# Reading a nanobody interface through its substitutions

The target was the histone acetyltransferase Rv0428c-like SH3 domain-containing protein from Propionibacteriales, or possibly one domain of it: MQLTPAHLGERVVVRRILPGESGPSGGPAMTDVLGVLEEWGQDTIRVRRADGLLVEIALADAVSGKPIPPPPQPHRRRRPAPE

The starting binder was a nanobody (VHH): QVQLVESGGGSVQAGGSLRLSCAASGYTGSIDFMAWFRQAPGKGDERVAVINTRSGQTNYADSVKGRFTISQDNAKNTVYLQMNSLKPEDTALYYCASWLVYEDDGIKYNWGQGTQVTVSS

In silico complex, binder last:
């Protein structure tokens, strides 16, 4: 998994196992969670979805995860020089 | 409208300490994250520290771990950056940022103008 605590506050996607559910092929059910990495705990992470739902994911159930390209980098709007 | 004002920058010799402040105003609700960035001459921006203002969880760039500490005063919507054991490579414009997670359909950042830190050998 590419995600680390250094991605706190960044937009991420996490593919997770859904405990107690079976997928179409008989393996574990999985889903992707897209949102902002709000918390990195000892055994869990918490991701805030765009609809406001906070999803807690056990690290043991996180199959993969990565940062998504963020919104535009800090703009130079504080630059003193006009154009 | 949200405004961020940094203070506490200046010049110091290597090994010295400085404490930066970032006061946020104009918020009608709470801030989810605040962070310190720096821009050294001829280099890109680096996020040096971040804090989740609700949980207090922090993270640091490897270049500053063990030397810098971000902290907050929630009553004042203010964060601090305590910088110890400063090195010449810490010389940069330091600026703060704040953002709310998913105010509408995205993340909206607010940026301060910055405060200069200069570390001489």
């Amino acid at each position: 998994m590419q995600l680390t605590p250094a991605h706190l506050g960044e937009r991420v996607v996490v593919r997770r196992i859904l405990p107690g559910e079976s997928g179409p092929s008989g393996g574990p059910a999985m889903t992707d969670v897209l949102g902002v990495l709000e918390e990195w705990g000892q055994d869990t992470i918490r991701v805030r979805r765009a609809d406001g739902l906070l999803v807690e994911i056990a690290l043991a159930d996180a199959v993969s995860g990565k940062p998504i390209p963020p919104p535009p980098q800090p703009h130079r709007r504080r630059r003193p020089a006009p154009e | 409208q949200v405004q961020l004002v940094e203070s506490g920058g200046g010049s110091v010799q290597a090994g010295g300490s400085l404490r930066l402040s970032c006061a946020a105003s104009g918020y009608t609700g709470s801030i989810d994250f605040m962070a310190w960035f720096r821009q050294a001459p001829g280099k890109g921006d680096e996020r040096v520290a971040v804090i989740n203002t609700r949980s207090g969880q922090t993270n640091y760039a490897d270049s500053v771990k063990g030397r810098f500490t971000i902290s907050q005063d929630n009553a004042k919507n203010t964060v601090y950056l305590q910088m110890n054991s400063l090195k010449p490579e810490d010389t940069a414009l330091y600026y703060c940022a704040s953002w709310l997670v998913y105010e509408d359909d995205g993340i909206k950042y607010n940026w301060g103008q910055g405060t200069q830190v200069t570390v001489s050998s």

The site combined target strand residues, including Leu8, Gly9, Val36 to Trp40 and Arg48, with loops around Pro5 and Ala50 and part of the C-terminal tail. The binder met it with framework residues and all three of its variable loops, CDR1, CDR2 and CDR3. Numbering is sequential along each chain and follows no antibody scheme.

All structures and binding effects described here came from computation rather than experiment. Each design was made from the best one so far, the incumbent, and compared with it.

## CDR3 at the target's Ala50 loop

Tyr102Leu had no clear effect on predicted binding, so the starting design remained the incumbent. The binder's tyrosine had rested against target Arg48, Arg49 and Ala50, whereas leucine touched Ala50 and Gly52. The even trade suggested that this position did not need an aromatic ring.

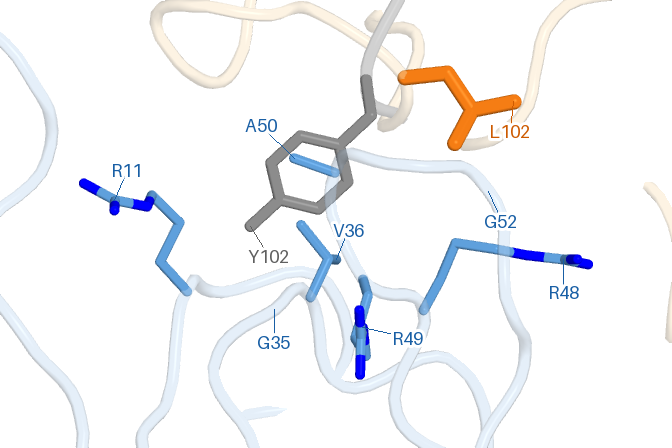
Tyr102Leu is shown near target Arg48, Arg49, Ala50 and Gly52, with the old side chain gray, the new one orange and target residues blue. These views use one predicted model apiece and draw its polar contacts as dashes; the text goes by what most predictions agree on, which may be fewer bonds.

## CDR2 along the target backbone

Asn59Val was predicted to give a worse binder and was dropped. The asparagine had lain against target Pro5 and hydrogen-bonded to its backbone. A valine side chain cannot make that bond, a plausible cause of the loss, although the variant could not be placed reliably on the target.

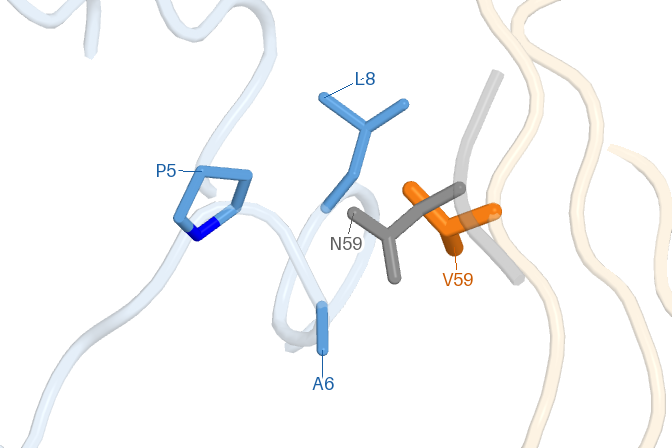
Asn59Val is shown with target Pro5, Ala6 and Leu8.

The Gln57Lys variant was computed to bind far more weakly than the incumbent. Glutamine had contacted target Leu8, Glu39 and Trp40 and hydrogen-bonded to the Trp40 backbone. Lysine might look attractive beside a glutamate, but it yielded no trustworthy complex. The neutral amide's fit to the backbone probably mattered more than a possible charge pair.

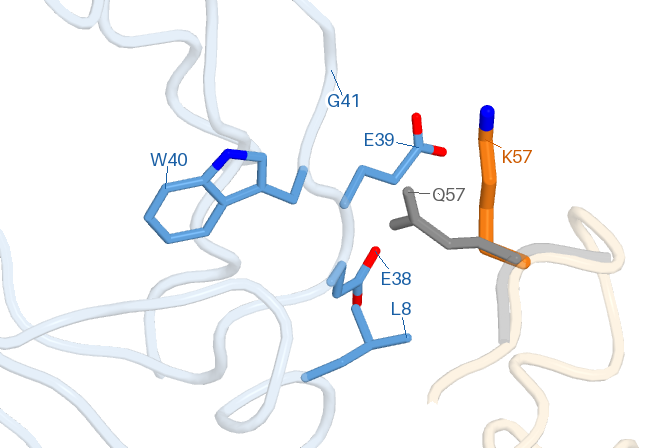
Gln57Lys is shown with target Leu8, Glu39 and Trp40.

## CDR3 across target Val36, Glu38 and Ala50

With Val101Ser, the modelled association improved, and this design became the incumbent. Valine had touched target Val36 and Arg48. Serine kept those contacts and also engaged target Glu38 through a hydrogen bond. A small hydroxyl-bearing side chain seemed to suit this partly charged patch, giving the carboxylate a partner that valine could not offer.

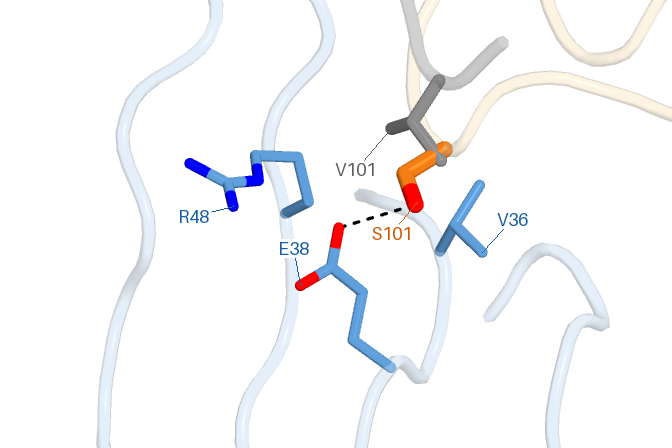
Val101Ser is shown with target Val36, Glu38 and Arg48.

Ser101Leu was strongly unfavorable in the prediction, and serine stayed. Leucine still reached target Val36 and Arg48 but lost Glu38. The binder also shifted, and its Tyr102 parted from target Gly52. Added bulk probably compounded the loss of the hydrogen bond.

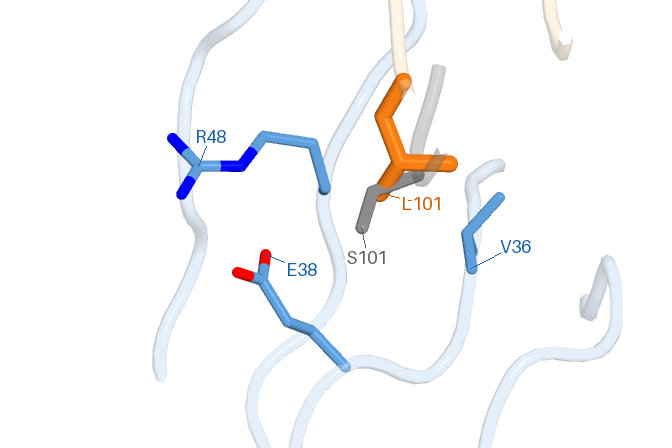
Ser101Leu is shown beside target Val36, Glu38 and Arg48.

Tyr102Gln was predicted to make a better binder and was carried forward with Ser101. In the incumbent, tyrosine had contacted target Arg48, Ala50 and Gly52. Glutamine gave up Arg48, kept the others and hydrogen-bonded to the Ala50 backbone. Leucine had earlier touched the same residues without benefit, so the new bond was the likely advantage, though leucine had been tried before Ser101 was in place.

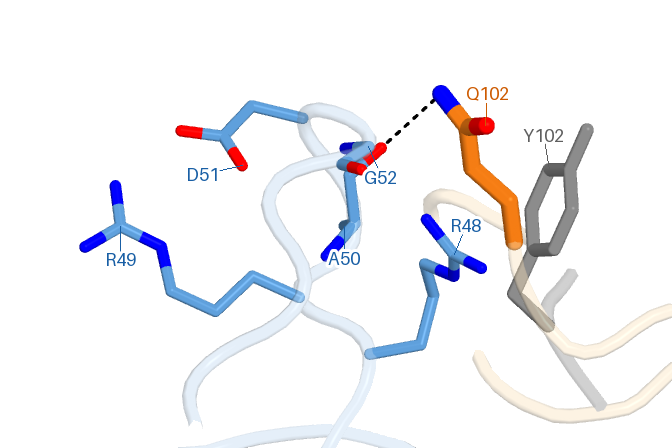
Tyr102Gln is shown with the target stretch from Arg48 to Gly52.

## CDR1 over the target's strands

The Phe33Arg variant was modelled as a far weaker binder than the incumbent. Phenylalanine had covered target Leu8, Gly9 and Glu38, and with arginine no dependable binding geometry emerged. A flat, nonpolar ring can lie closely over a leucine and an exposed glycine, and a flexible cation apparently could not replace it, even with a glutamate nearby.

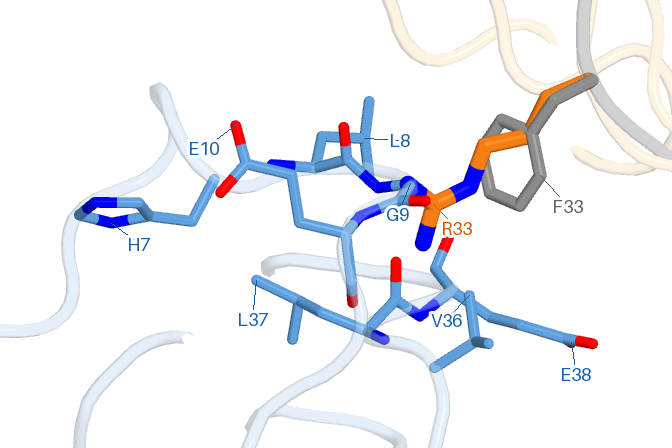
Phe33Arg is laid onto the earlier design's pose, near target Leu8, Gly9 and Glu38.

## The loops in and around the contact surface

With Leu100Arg+Asp105Leu+Lys108Asn, the predicted association held about level, and the incumbent stayed. Of these CDR3 residues, Asp105 had grazed target Arg11 and the others had made no lasting contact. None of the replacements engaged the target steadily, which may explain why such large changes in charge mattered so little.

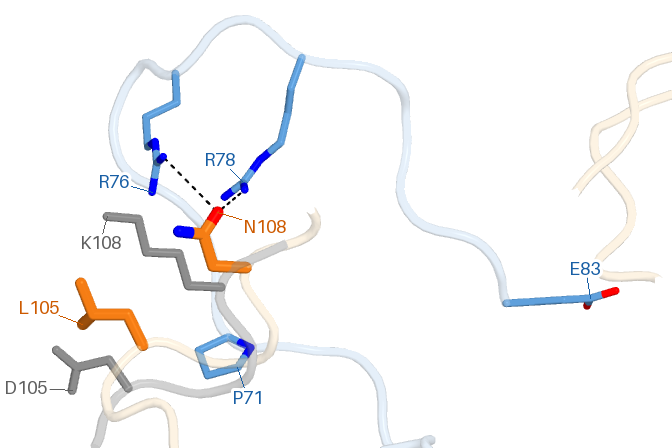
Lys108Asn and Asp105Leu are shown with target Pro71, Arg76, Arg78 and Glu83.

Gln57Arg+Trp99Tyr+Ser101Asp was computed to be highly unfavorable and was discarded. Each original residue had made a hydrogen bond: Gln57 to the backbone of target Trp40, Trp99 to that of target Gly9, and Ser101 to target Glu38. The new complex was too uncertain to read. Aspartate may have repelled Glu38, and arginine echoed the earlier lysine at position 57, but no single substitution could be blamed.

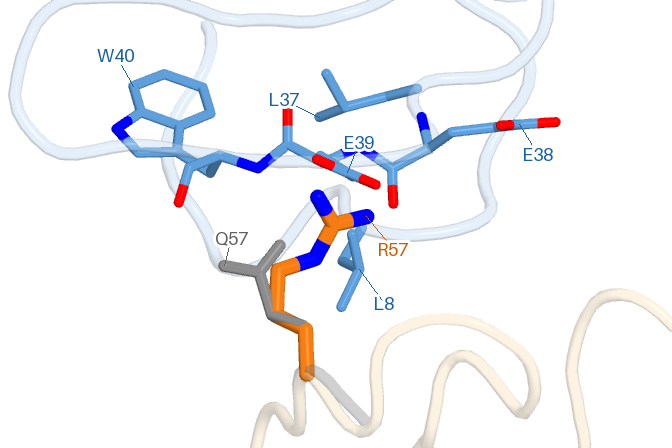
Gln57Arg is laid onto the earlier design's pose, near target Leu8, Glu39 and Trp40.

Asp32Asn was probably a neutral change, according to the prediction, and was not kept. Although next to binder Phe33 in CDR1, this position made no stable target contact with either side chain, so removing its charge seemingly had little to disturb.

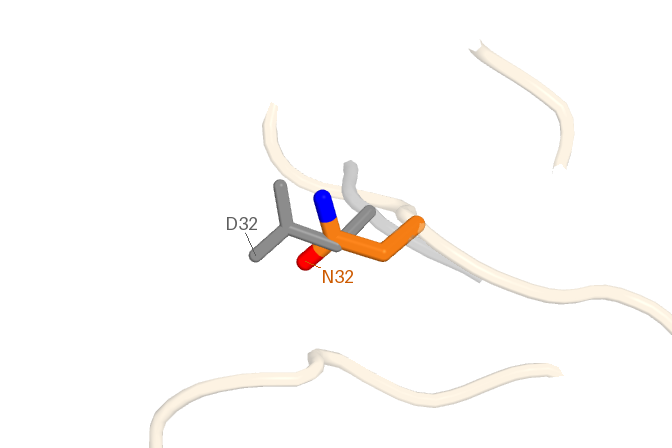
Asp32Asn is shown with no target residue close enough to draw.

The Ser101Pro variant was expected to bind much more weakly than the incumbent. Like leucine, proline retained target Val36 and Arg48 but lost Glu38. The neighboring binder residue, Gln102, also lost its contact and hydrogen bond with target Ala50. Proline lacks a hydroxyl and restricts the backbone, so it may have disrupted both positions at once.

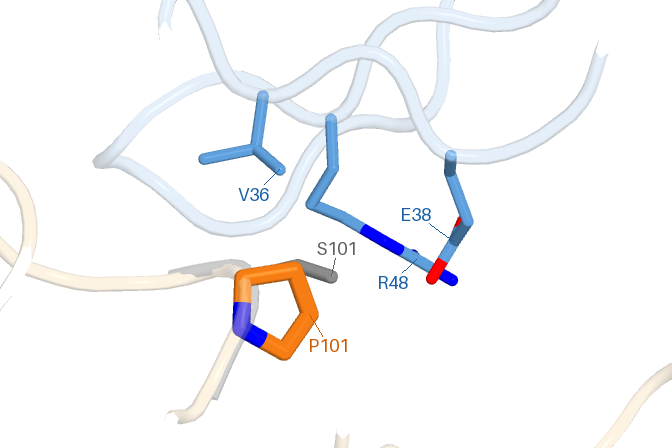
Ser101Pro is shown with target Val36, Glu38 and Arg48.

With Asp105Leu alone, the modelled association seemed to hold, and the incumbent was unchanged. Leucine gave up the aspartate's glancing contact with target Arg11 and found no steady partner. Despite their opposite charges, that pair had apparently contributed little.

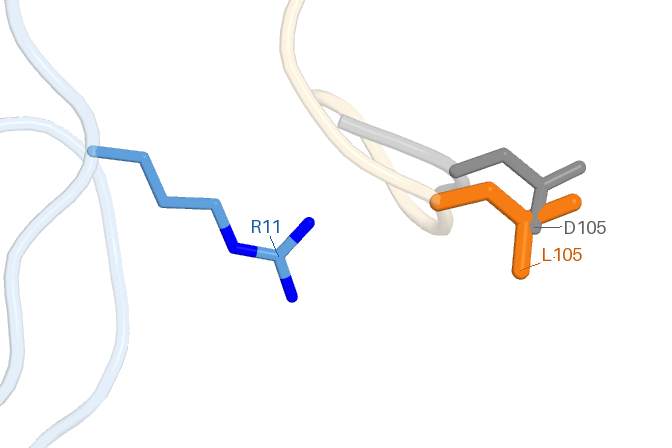
Asp105Leu is shown with target Arg11.

## CDR2 around target Pro5 and Leu8

Val50Gly was sharply unfavorable for predicted binding and was rejected. The binder's valine had sat against target Leu8, as had its Phe33 and Gln57. The glycine variant could not be positioned with any certainty. Removing the side chain probably left a gap in this hydrophobic cluster and may also have loosened the binder's backbone.

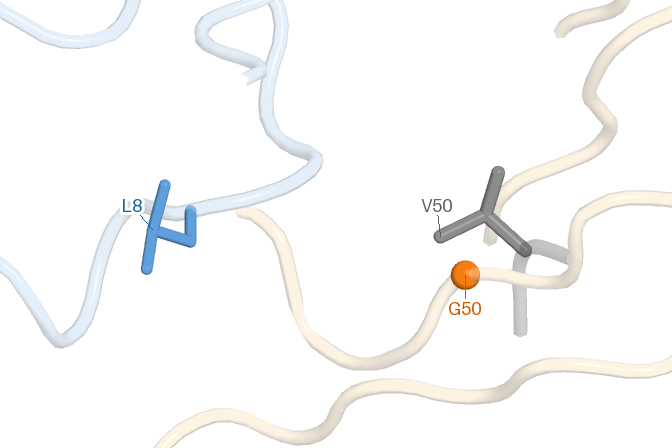
Val50Gly is shown with target Leu8.

Asn59Tyr+Lys108Val+Tyr109Val was predicted to give a far worse binder and was set aside. Asn59, by then touching target Leu8, had still hydrogen-bonded to the target's Pro5 backbone. Tyrosine lay against target Pro5 and Ala6 without that bond, and binder Gln57 lost its packing against target Glu39 and Trp40. In CDR3, position 108 remained without steady contact and position 109 still touched target Pro72. The contacts thus pointed toward position 59, although this design did not isolate it.

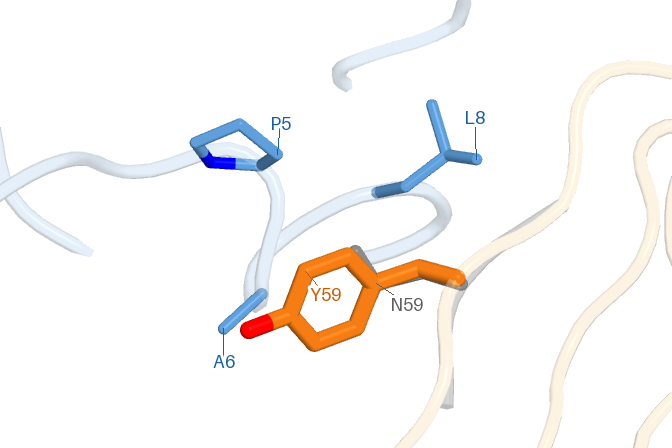
Asn59Tyr is shown with target Pro5, Ala6 and Leu8.

The Val50Tyr+Ser55Tyr+Asn59Leu variant was computed to be far weaker than the incumbent. No credible arrangement emerged, leaving only the old contacts as clues. Tyrosine at 50 may have crowded target Leu8, and leucine at 59 could not supply the side-chain bond to target Pro5. Binder Ser55 had only brushed target Glu39. Each substitution's share of the loss remained unknown.

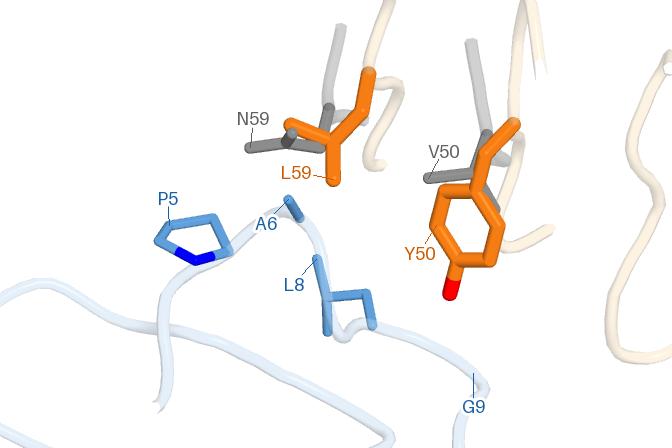
Asn59Leu and Val50Tyr are shown with target Pro5, Ala6, Leu8 and Gly9.

## The margins of CDR3 and CDR1

With Lys108Asn alone, the predicted association stayed about the same, and the substitution was not adopted. Neither side chain held a persistent target contact, consistent with the neutral combination that had included it earlier.

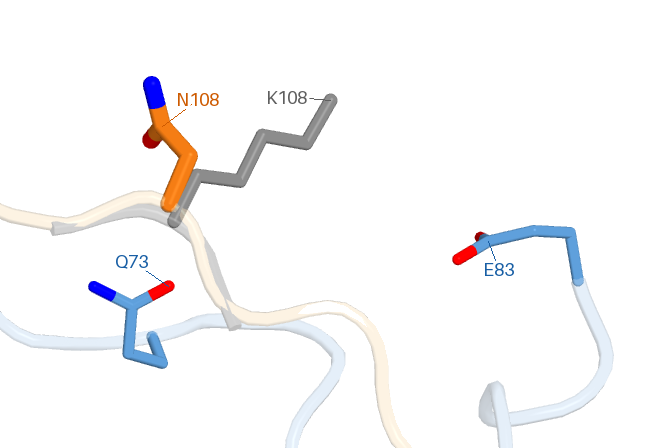
Lys108Asn is shown with target Gln73 and Glu83.

Gly29Ser+Leu100Arg+Asp105Leu was favorable in the prediction and became the incumbent. None of the new residues contacted the target steadily, and of the old ones only Asp105 had skimmed target Arg11, so direct contacts did not explain the gain. Elsewhere, binder Arg54 no longer sat close to target Arg48, which may have eased repulsion, though the same separation had not rescued Ser101Pro. The two CDR3 substitutions had been neutral alongside Lys108Asn, hinting at a role for Gly29Ser, perhaps in restraining CDR1, but it was never tried alone.

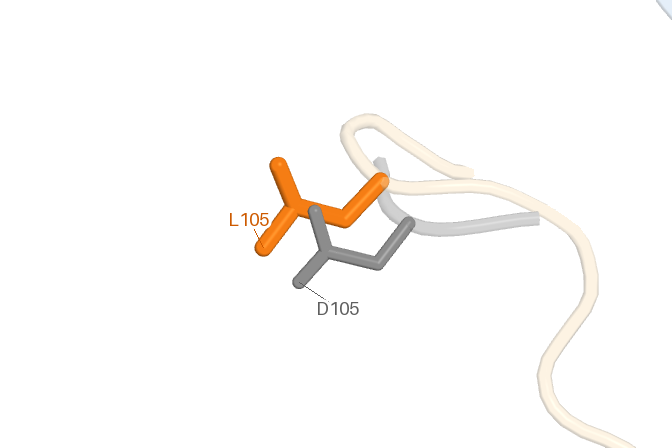
Asp105Leu is shown with no target residue near enough to draw.

## The interface as a whole

The best design overall carried Gly29Ser+Leu100Arg+Val101Ser+Tyr102Gln+Asp105Leu: QVQLVESGGGSVQAGGSLRLSCAASGYTSSIDFMAWFRQAPGKGDERVAVINTRSGQTNYADSVKGRFTISQDNAKNTVYLQMNSLKPEDTALYYCASWRSQEDLGIKYNWGQGTQVTVSS

It was predicted to bind far better than the starting nanobody, and its interface was modelled with confidence.

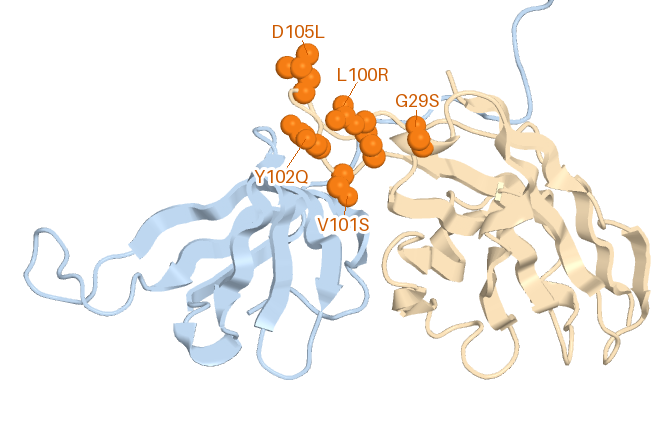
The final complex is shown with the target pale blue, the binder pale orange and the side chains that differ from the start as orange spheres.

The predictions favored a binder that covered target Leu8 with nonpolar side chains and hydrogen-bonded to the backbone around it. That meant an aromatic ring at binder position 33, a compact hydrophobic residue at 50, and neutral amides at 57 and 59 for the backbones of target Trp40 and Pro5. Binder Arg47, Asn52 and Trp99 also bonded to the target backbone in both the starting and final designs, but their individual importance was not tested.

In CDR3, the predictions preferred a small hydrogen-bond donor at 101, serine, facing target Glu38, and glutamine at 102, reaching the backbone of target Ala50. Binder positions 32, 105 and 108 tolerated the single substitutions tried. The results argued against placing positive charges at 33 or 57 merely because target glutamates lay nearby, against stripping the side chain from 50 or the amide from 59, and against leucine's bulk or proline's rigidity at 101.